Student: The target is a cAMP regulatory protein from Selenomonadaceae, possibly just one domain of it: MKLEQVIEFMPESIRPQVSRRTFRPGEFVVRKGERADHVYILTKGTTRVSNEFASGQRYTFAQQNVPDLIGDLEVLAGQEYFSATNEALTECEVLAMTAETFKKWMRRDNHFACAIAQQLASKMYPTSNENGQIKFQPSLQRLQEYLVKRVQLSPSEHFVLRTSRQQIADDIGTSVKTVNRGVSKLRDAGLITLLHGKISISVEQQKKLRELKLEDD

The starting design is a 67-residue minibinder: SEEEREEYWEQLGEYLEALTKFFAEEGPADTKEVLKALEKAKKAYDTDPKAFRKALKEFMEVLEKLQ

Predicted complex (target, then binder):
Amino acid sequence: MKLEQVIEFMPESIRPQVSRRTFRPGEFVVRKGERADHVYILTKGTTRVSNEFASGQRYTFAQQNVPDLIGDLEVLAGQEYFSATNEALTECEVLAMTAETFKKWMRRDNHFACAIAQQLASKMYPTSNENGQIKFQPSLQRLQEYLVKRVQLSPSEHFVLRTSRQQIADDIGTSVKTVNRGVSKLRDAGLITLLHGKISISVEQQKKLRELKLEDD
Amino acid sequence: SEEEREEYWEQLGEYLEALTKFFAEEGPADTKEVLKALEKAKKAYDTDPKAFRKALKEFMEVLEKLQ
């Protein structure tokens, strides 16, 4: 079922907990830094999503096609605050609910939960491809290449990187937050280990790390 | 820009992880096949683009059958 149909067949146990709201052009549905305690479904109109990197760079995402959700990521991920600003570009209508109501609907209505999953898949599939995914993760690739170089410069059966996360970020041209996220991804993939918070790379991990880099090119 | 694309992909990846956890811990009834498909996609999305695209196709097929 598409999200439009799922909304049309909203369970009666949920319906009283959902309210309709409208926004004029220039009004904000959510602002970055506000408490992420609601989820909204944009049902009419167009909004602009804008975010800023820690570096101070500002960018906007593409306009949302309706129906689409606002705040669902933050609520599902347990984030305390909205991570981006969502501004009405036209007259907009939304369905508003608390984070608790959103999760209740997800638990009670497998069609709603599956519609949410379908929308994520629809966004990820065209964004992904063998070459595009490599290009879309330059910071992770730079981190991986950085680690391979450091191992080559000081070979060891149990390599331990003593360089701080800030220095790594400076060396590969990104933020420390991005480095920390990349380190977590490599650890979760079994390509590195953390020893007292420091990056440790066994001989087997060194081999896997070099091989993955070559295949991802 | 490449930085903007990377941030968008990371956001989608965070969403995939959060949704997989939700289906595993609090998912509605009769969604075990959805969870299996989400777990495959989560495992591959940063490390194996061919496996990830295959997992996404399987995921969308699972969702279509549940309609």

Where do they meet?

Tutor: Mostly along the target's helices. On the binder's first helix, W9, L12, Y15, L16 and L19 cover a largely nonpolar stretch of the target that includes A117, L120 and M124, while Y15 and F22 reach the target's L76. The binder's third helix lies against the target's C114, A121 and Y125. At the edges, binder E10 and E26 form salt bridges with target R181 and R107. Every structure and binding change here is a computational prediction, with nothing measured.

Student: Taking the starting design as the baseline, does E7S improve or worsen binding?

Tutor: Neither; it is predicted to be neutral. E7, in the binder's first helix, rests against the target's F53, whereas the shorter serine only grazes target F61. The F53 contact seems to contribute little, and the baseline stays.

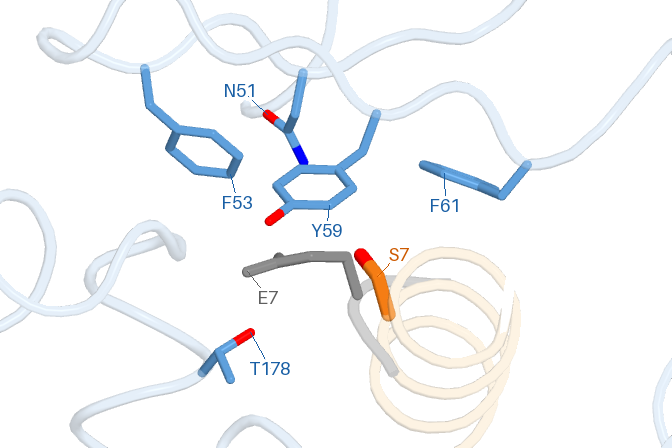
E7S near target F53, Y59 and F61, with the old side chain in gray, the new one in orange and target residues in blue. Here and below, any dashes link polar atoms that lie close in one sampled model; some don't hold up in repeat predictions, and the text doesn't count them.

Student: Is L12Y likely to hurt the interaction?

Tutor: Yes, it likely does, so it is dropped. Binder L12 sits against the target's L120, K123 and M124. Tyrosine reaches the same residues, but binder E6 and R53 lose their hydrogen bonds to the target backbone at S139 and Y125. The larger, more polar ring may fit poorly enough to disturb contacts farther away.

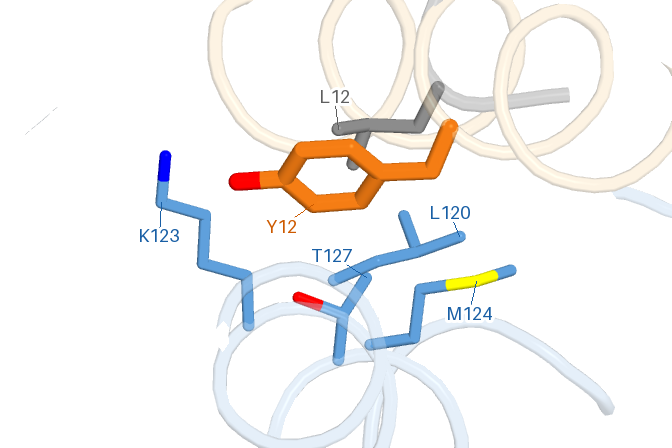
L12Y beside target L120, K123, M124 and T127.

Student: Might the L12V variant be expected to bind more poorly?

Tutor: Yes, poorer binding is expected, and leucine stays. Valine keeps only target M124, and the binder shifts, pulling its W9 off M124 and its E6 off target P138. Valine is nonpolar but shorter than leucine and less suited to a helix, so it probably cannot fill the same space.

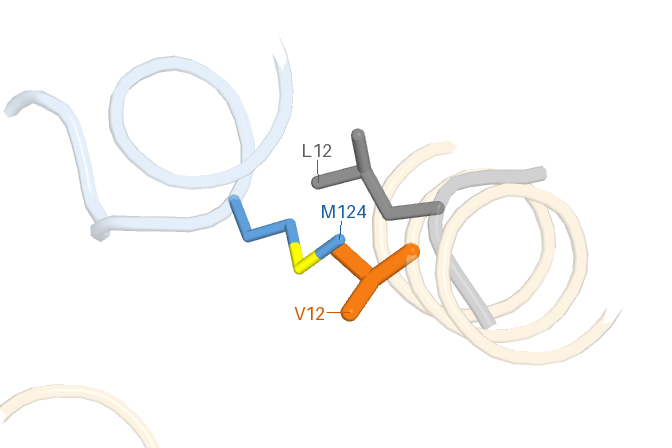
L12V beside target M124, with the old binder laid onto the new pose.

Student: Is F59L something I'd regret ordering, binding-wise?

Tutor: No, predicted binding improves, and this becomes the baseline. F59, in the binder's third helix, lies against target A117 and A121, while leucine only brushes A121. Elsewhere, binder L19 gains contact with target I116, and binder E10 hydrogen-bonds to target T178. Perhaps removing the bulky ring lets the helices settle better, since the position's own contacts don't explain the gain.

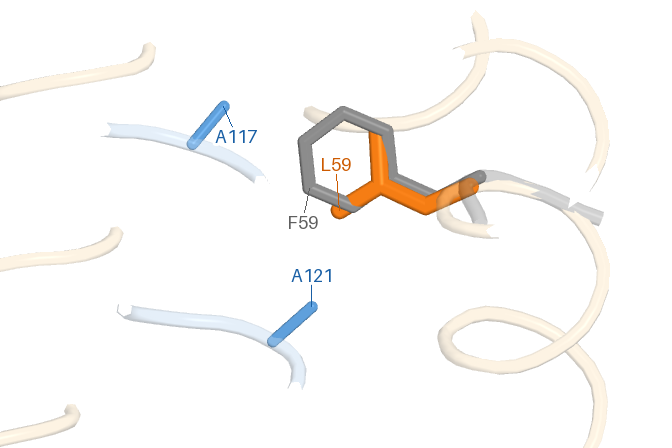
F59L facing target A117 and A121.

Student: Can you tell me whether L12F+A18N improves or worsens binding?

Tutor: It worsens predicted binding greatly and is set aside. Phenylalanine keeps leucine's partners and adds target L73. Binder A18 had nestled against target L76 and A77, and asparagine trades that for a hydrogen bond to the L76 backbone. The ring may crowd its site, or the polar amide may suit a nonpolar spot badly; this design cannot separate the two.

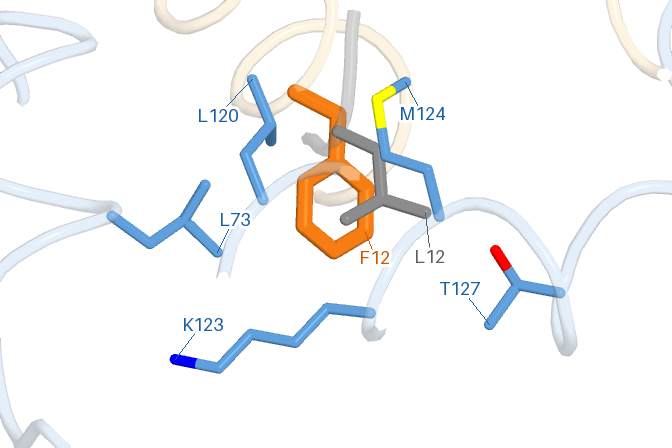
L12F among target L73, L120, K123, M124 and T127.

Student: Would L12H+E26L be likely to hurt the interaction?

Tutor: Yes, it probably hurts, so the baseline holds. Histidine touches target L120 and M124 but loses K123, and binder L16 comes away from M124. At the end of the binder's first helix, leucine still touches target R107 but cannot form the salt bridge E26 made. Either a polar ring in a greasy patch or the missing charge pair could be responsible.

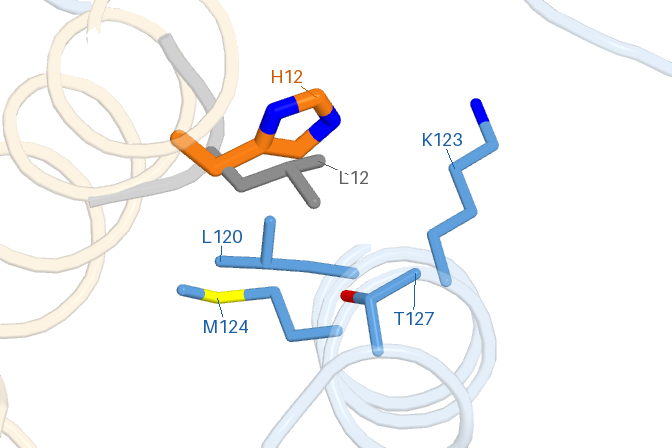
L12H beside target L120, K123, M124 and T127.

Student: Should I expect E2S+A29Y to bind more poorly?

Tutor: No, binding should be similar, and neither is kept. Binder E2 has no steady partner, and serine just skims target F136 and P138. In the binder's loop, A29 hardly reaches target N110, whereas tyrosine leans on it and hydrogen-bonds to it through the binder's backbone. Meanwhile binder Y15 loses contact with target L73, and E26 fits less closely against target R107, so gains and losses may cancel.

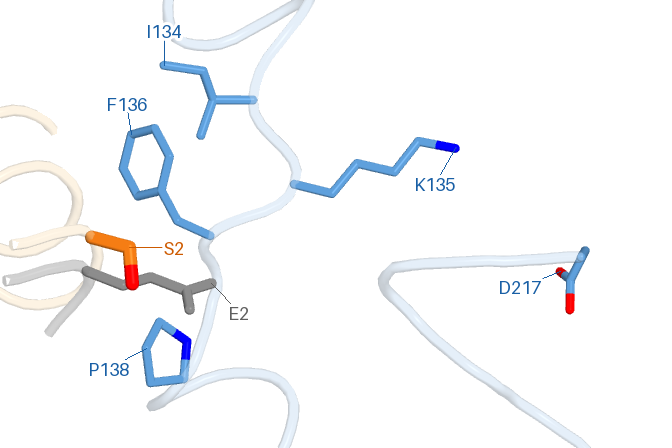
E2S near target K135, F136 and P138.

Student: Would I regret ordering E14K+F23L?

Tutor: Not really; predicted binding is about the same, and the baseline stands. Binder E14 lies against target L73, K177 and R181, while lysine keeps only a faint touch on L73, as might be expected of a positive charge near positive neighbours. Leucine at 23 largely gives up phenylalanine's contact with target A113. New contacts, from binder F22 to target K103 and from the binder's loop to target N110, may compensate.

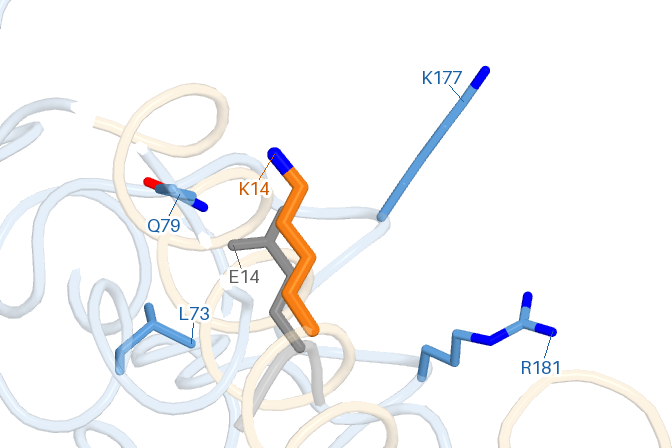
E14K near target L73, K177 and R181.

Student: Does F22S+Q67L improve or worsen binding?

Tutor: It is predicted to worsen it, and is rejected. Binder F22 spreads across target L76, M106 and R107, a surface serine can scarcely reach. At the binder's tip, leucine keeps glutamine's partner, target M1, and adds H111, C114, A115 and Q118. Losing the aromatic ring plausibly outweighs those additions, though neither substitution is seen alone.

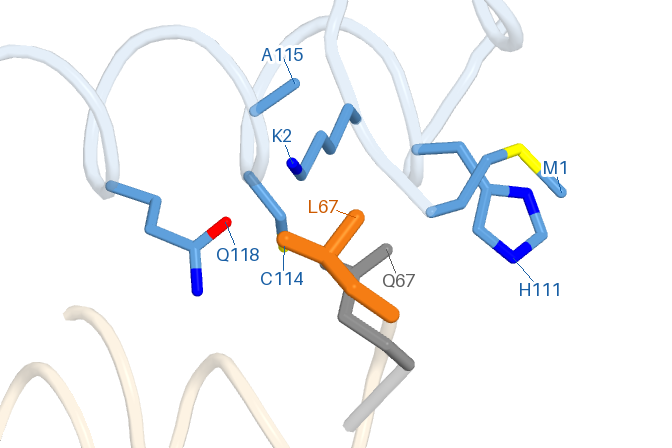
Q67L near target M1, H111, C114, A115 and Q118.

Student: Is E14K by itself likely to hurt?

Tutor: No, the interaction probably stays the same, as does the baseline. Lysine again withdraws from target K177 and R181, and binder E10 loses its hydrogen bond to target T178. Binder E2 picks up a salt bridge with target R142. This polar edge seems able to rearrange at little cost.

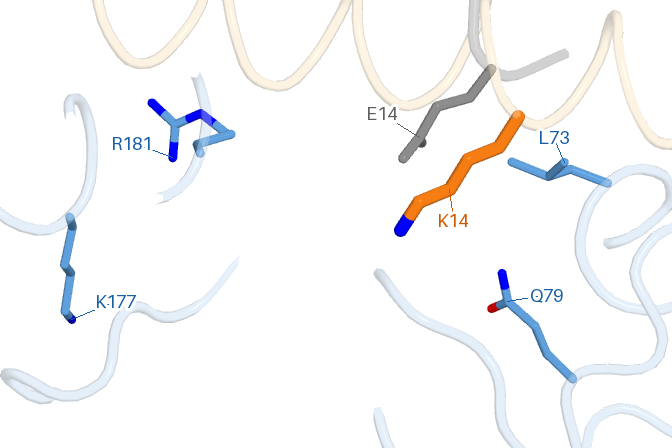
E14K on its own, near target L73, Q79, K177 and R181.

Student: Might E7A+F23L be expected to bind more poorly?

Tutor: No, similar binding is expected, so nothing is carried forward. Alanine at 7 touches target F61 in place of F53. Leucine at 23 again loosens the contact with target A113, while binder D30 gains a hydrogen bond to target N110. Neither original side chain looks essential.

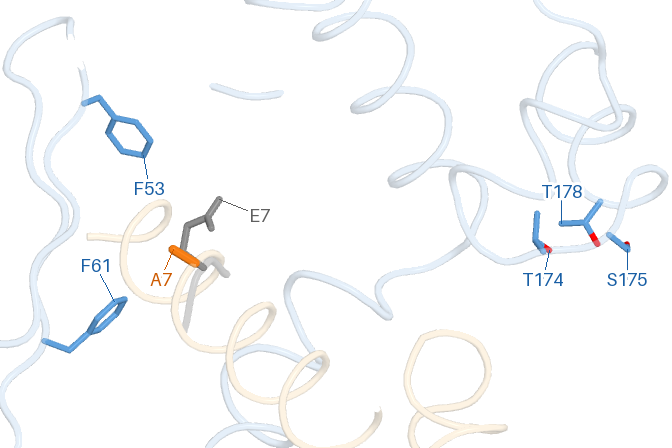
E7A near target F53, F61 and T178.

Student: And would E6Y+E14K be an order to regret?

Tutor: Not really; computed binding hardly changes, and the baseline remains. Binder E6 touches target P138 and hydrogen-bonds to both the side chain and backbone of S139. Tyrosine gives all that up to lie against target Q137, and lysine at 14 behaves as before. Hydrogen bonds at the rim may be worth little because water can replace them, which also makes their loss a weak explanation for the position 12 results.

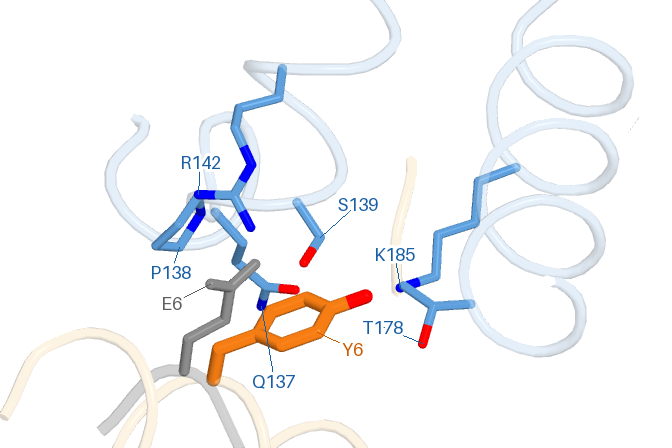
E6Y near target Q137, P138 and S139.

Student: Can you tell me whether L12V+R53L helps or harms binding?

Tutor: It is predicted to harm it severely, and is discarded. Valine again touches only target M124, and binder W9 loses target M124 and T127. R53, in the binder's third helix, had hydrogen-bonded to target Y125 and S128 and touched N129; leucine keeps only a contact with S128. The drop exceeds that of L12V alone, suggesting that arginine's reach and polarity matter, although that earlier design lacked F59L.

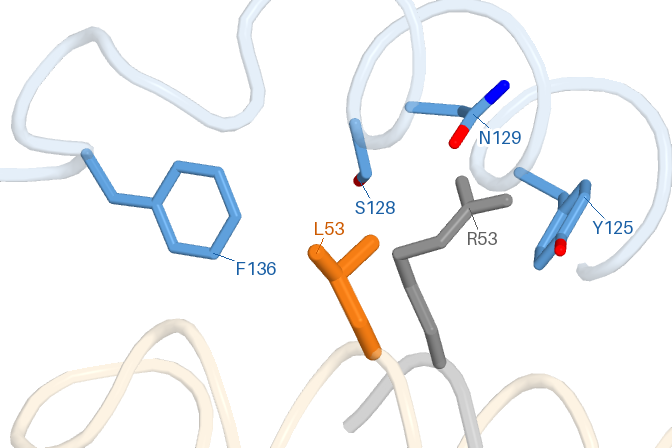
R53L near target Y125, S128 and N129.

Student: Is W9Y likely to hurt the interaction?

Tutor: No, it is probably unchanged, and the baseline keeps tryptophan. Binder W9 covers target M124, T127 and S128, whereas tyrosine retains only T127. A smaller aromatic ring apparently suffices, though the contacts don't show why the loss costs so little.

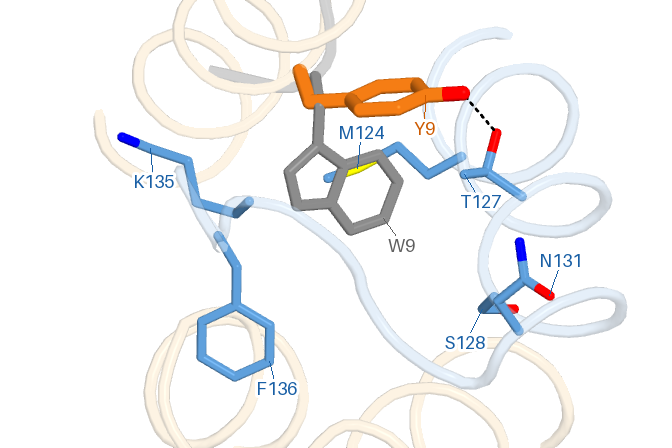
W9Y near target M124, T127 and S128.

Student: Might the F52I+L66Y variant bind more poorly?

Tutor: No, it is expected to bind better, and it becomes the baseline. Both positions are in the binder's third helix. F52 had rested on target M124 and S128, while isoleucine only grazes S128. L66 had scarcely met target H111 and C114; tyrosine settles against C114, with its backbone hydrogen-bonding to H111. Binder L12 also gains target T127, and binder E17 forms a salt bridge with target R181. Less crowding at 52, better coverage at 66, or both could explain the gain.

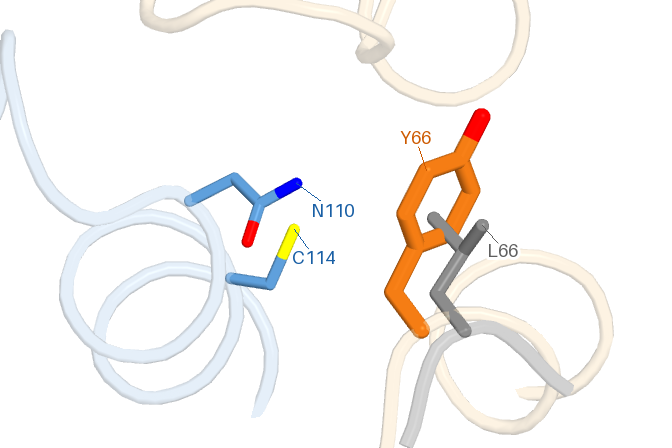
L66Y near target N110 and C114.

Student: Which design comes out best overall?

Tutor: That one, carrying F52I+F59L+L66Y. It is predicted to bind better than the start, with a confidently modelled interface: SEEEREEYWEQLGEYLEALTKFFAEEGPADTKEVLKALEKAKKAYDTDPKAIRKALKELMEVLEKYQ

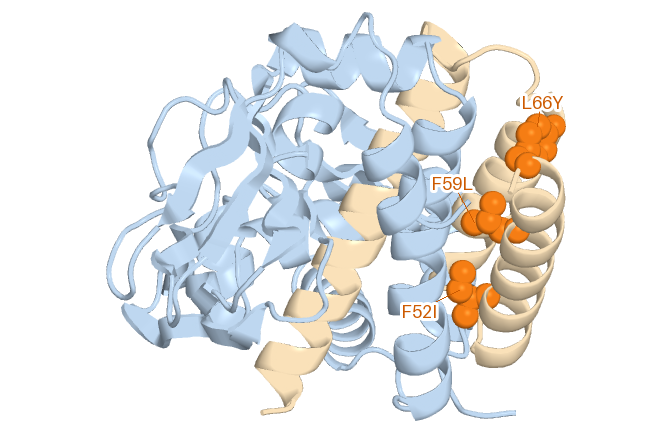
The final complex, with the target in pale blue, the binder in pale orange and the side chains that differ from the start as orange spheres.

Student: So what does this target want from a binder?

Tutor: The predictions favor a close nonpolar fit along the target's A117, L120, A121 and M124. Leucine at binder position 12 has the clearest support: valine and tyrosine each do worse, as do the paired designs containing phenylalanine or histidine. Binder Y15, L16, L19, L56, M60 and L63 fill out that interface, though none is varied here.

On the third helix, the predictions favor leucine over phenylalanine at 59, and isoleucine at 52 together with tyrosine at 66. Less certainly, because the evidence comes from pairs, they favor keeping a small A18 by target L76 and A77, an aromatic F22 over target L76 and M106, an acidic E26 by target R107, and a long, polar R53 by target Y125.

Binder positions 2, 6, 7, 9, 14, 23 and 29 tolerate the substitutions tried. Avoid resizing position 12, be wary of polar side chains at 18 and 22, and don't assume that added contacts mean stronger predicted binding.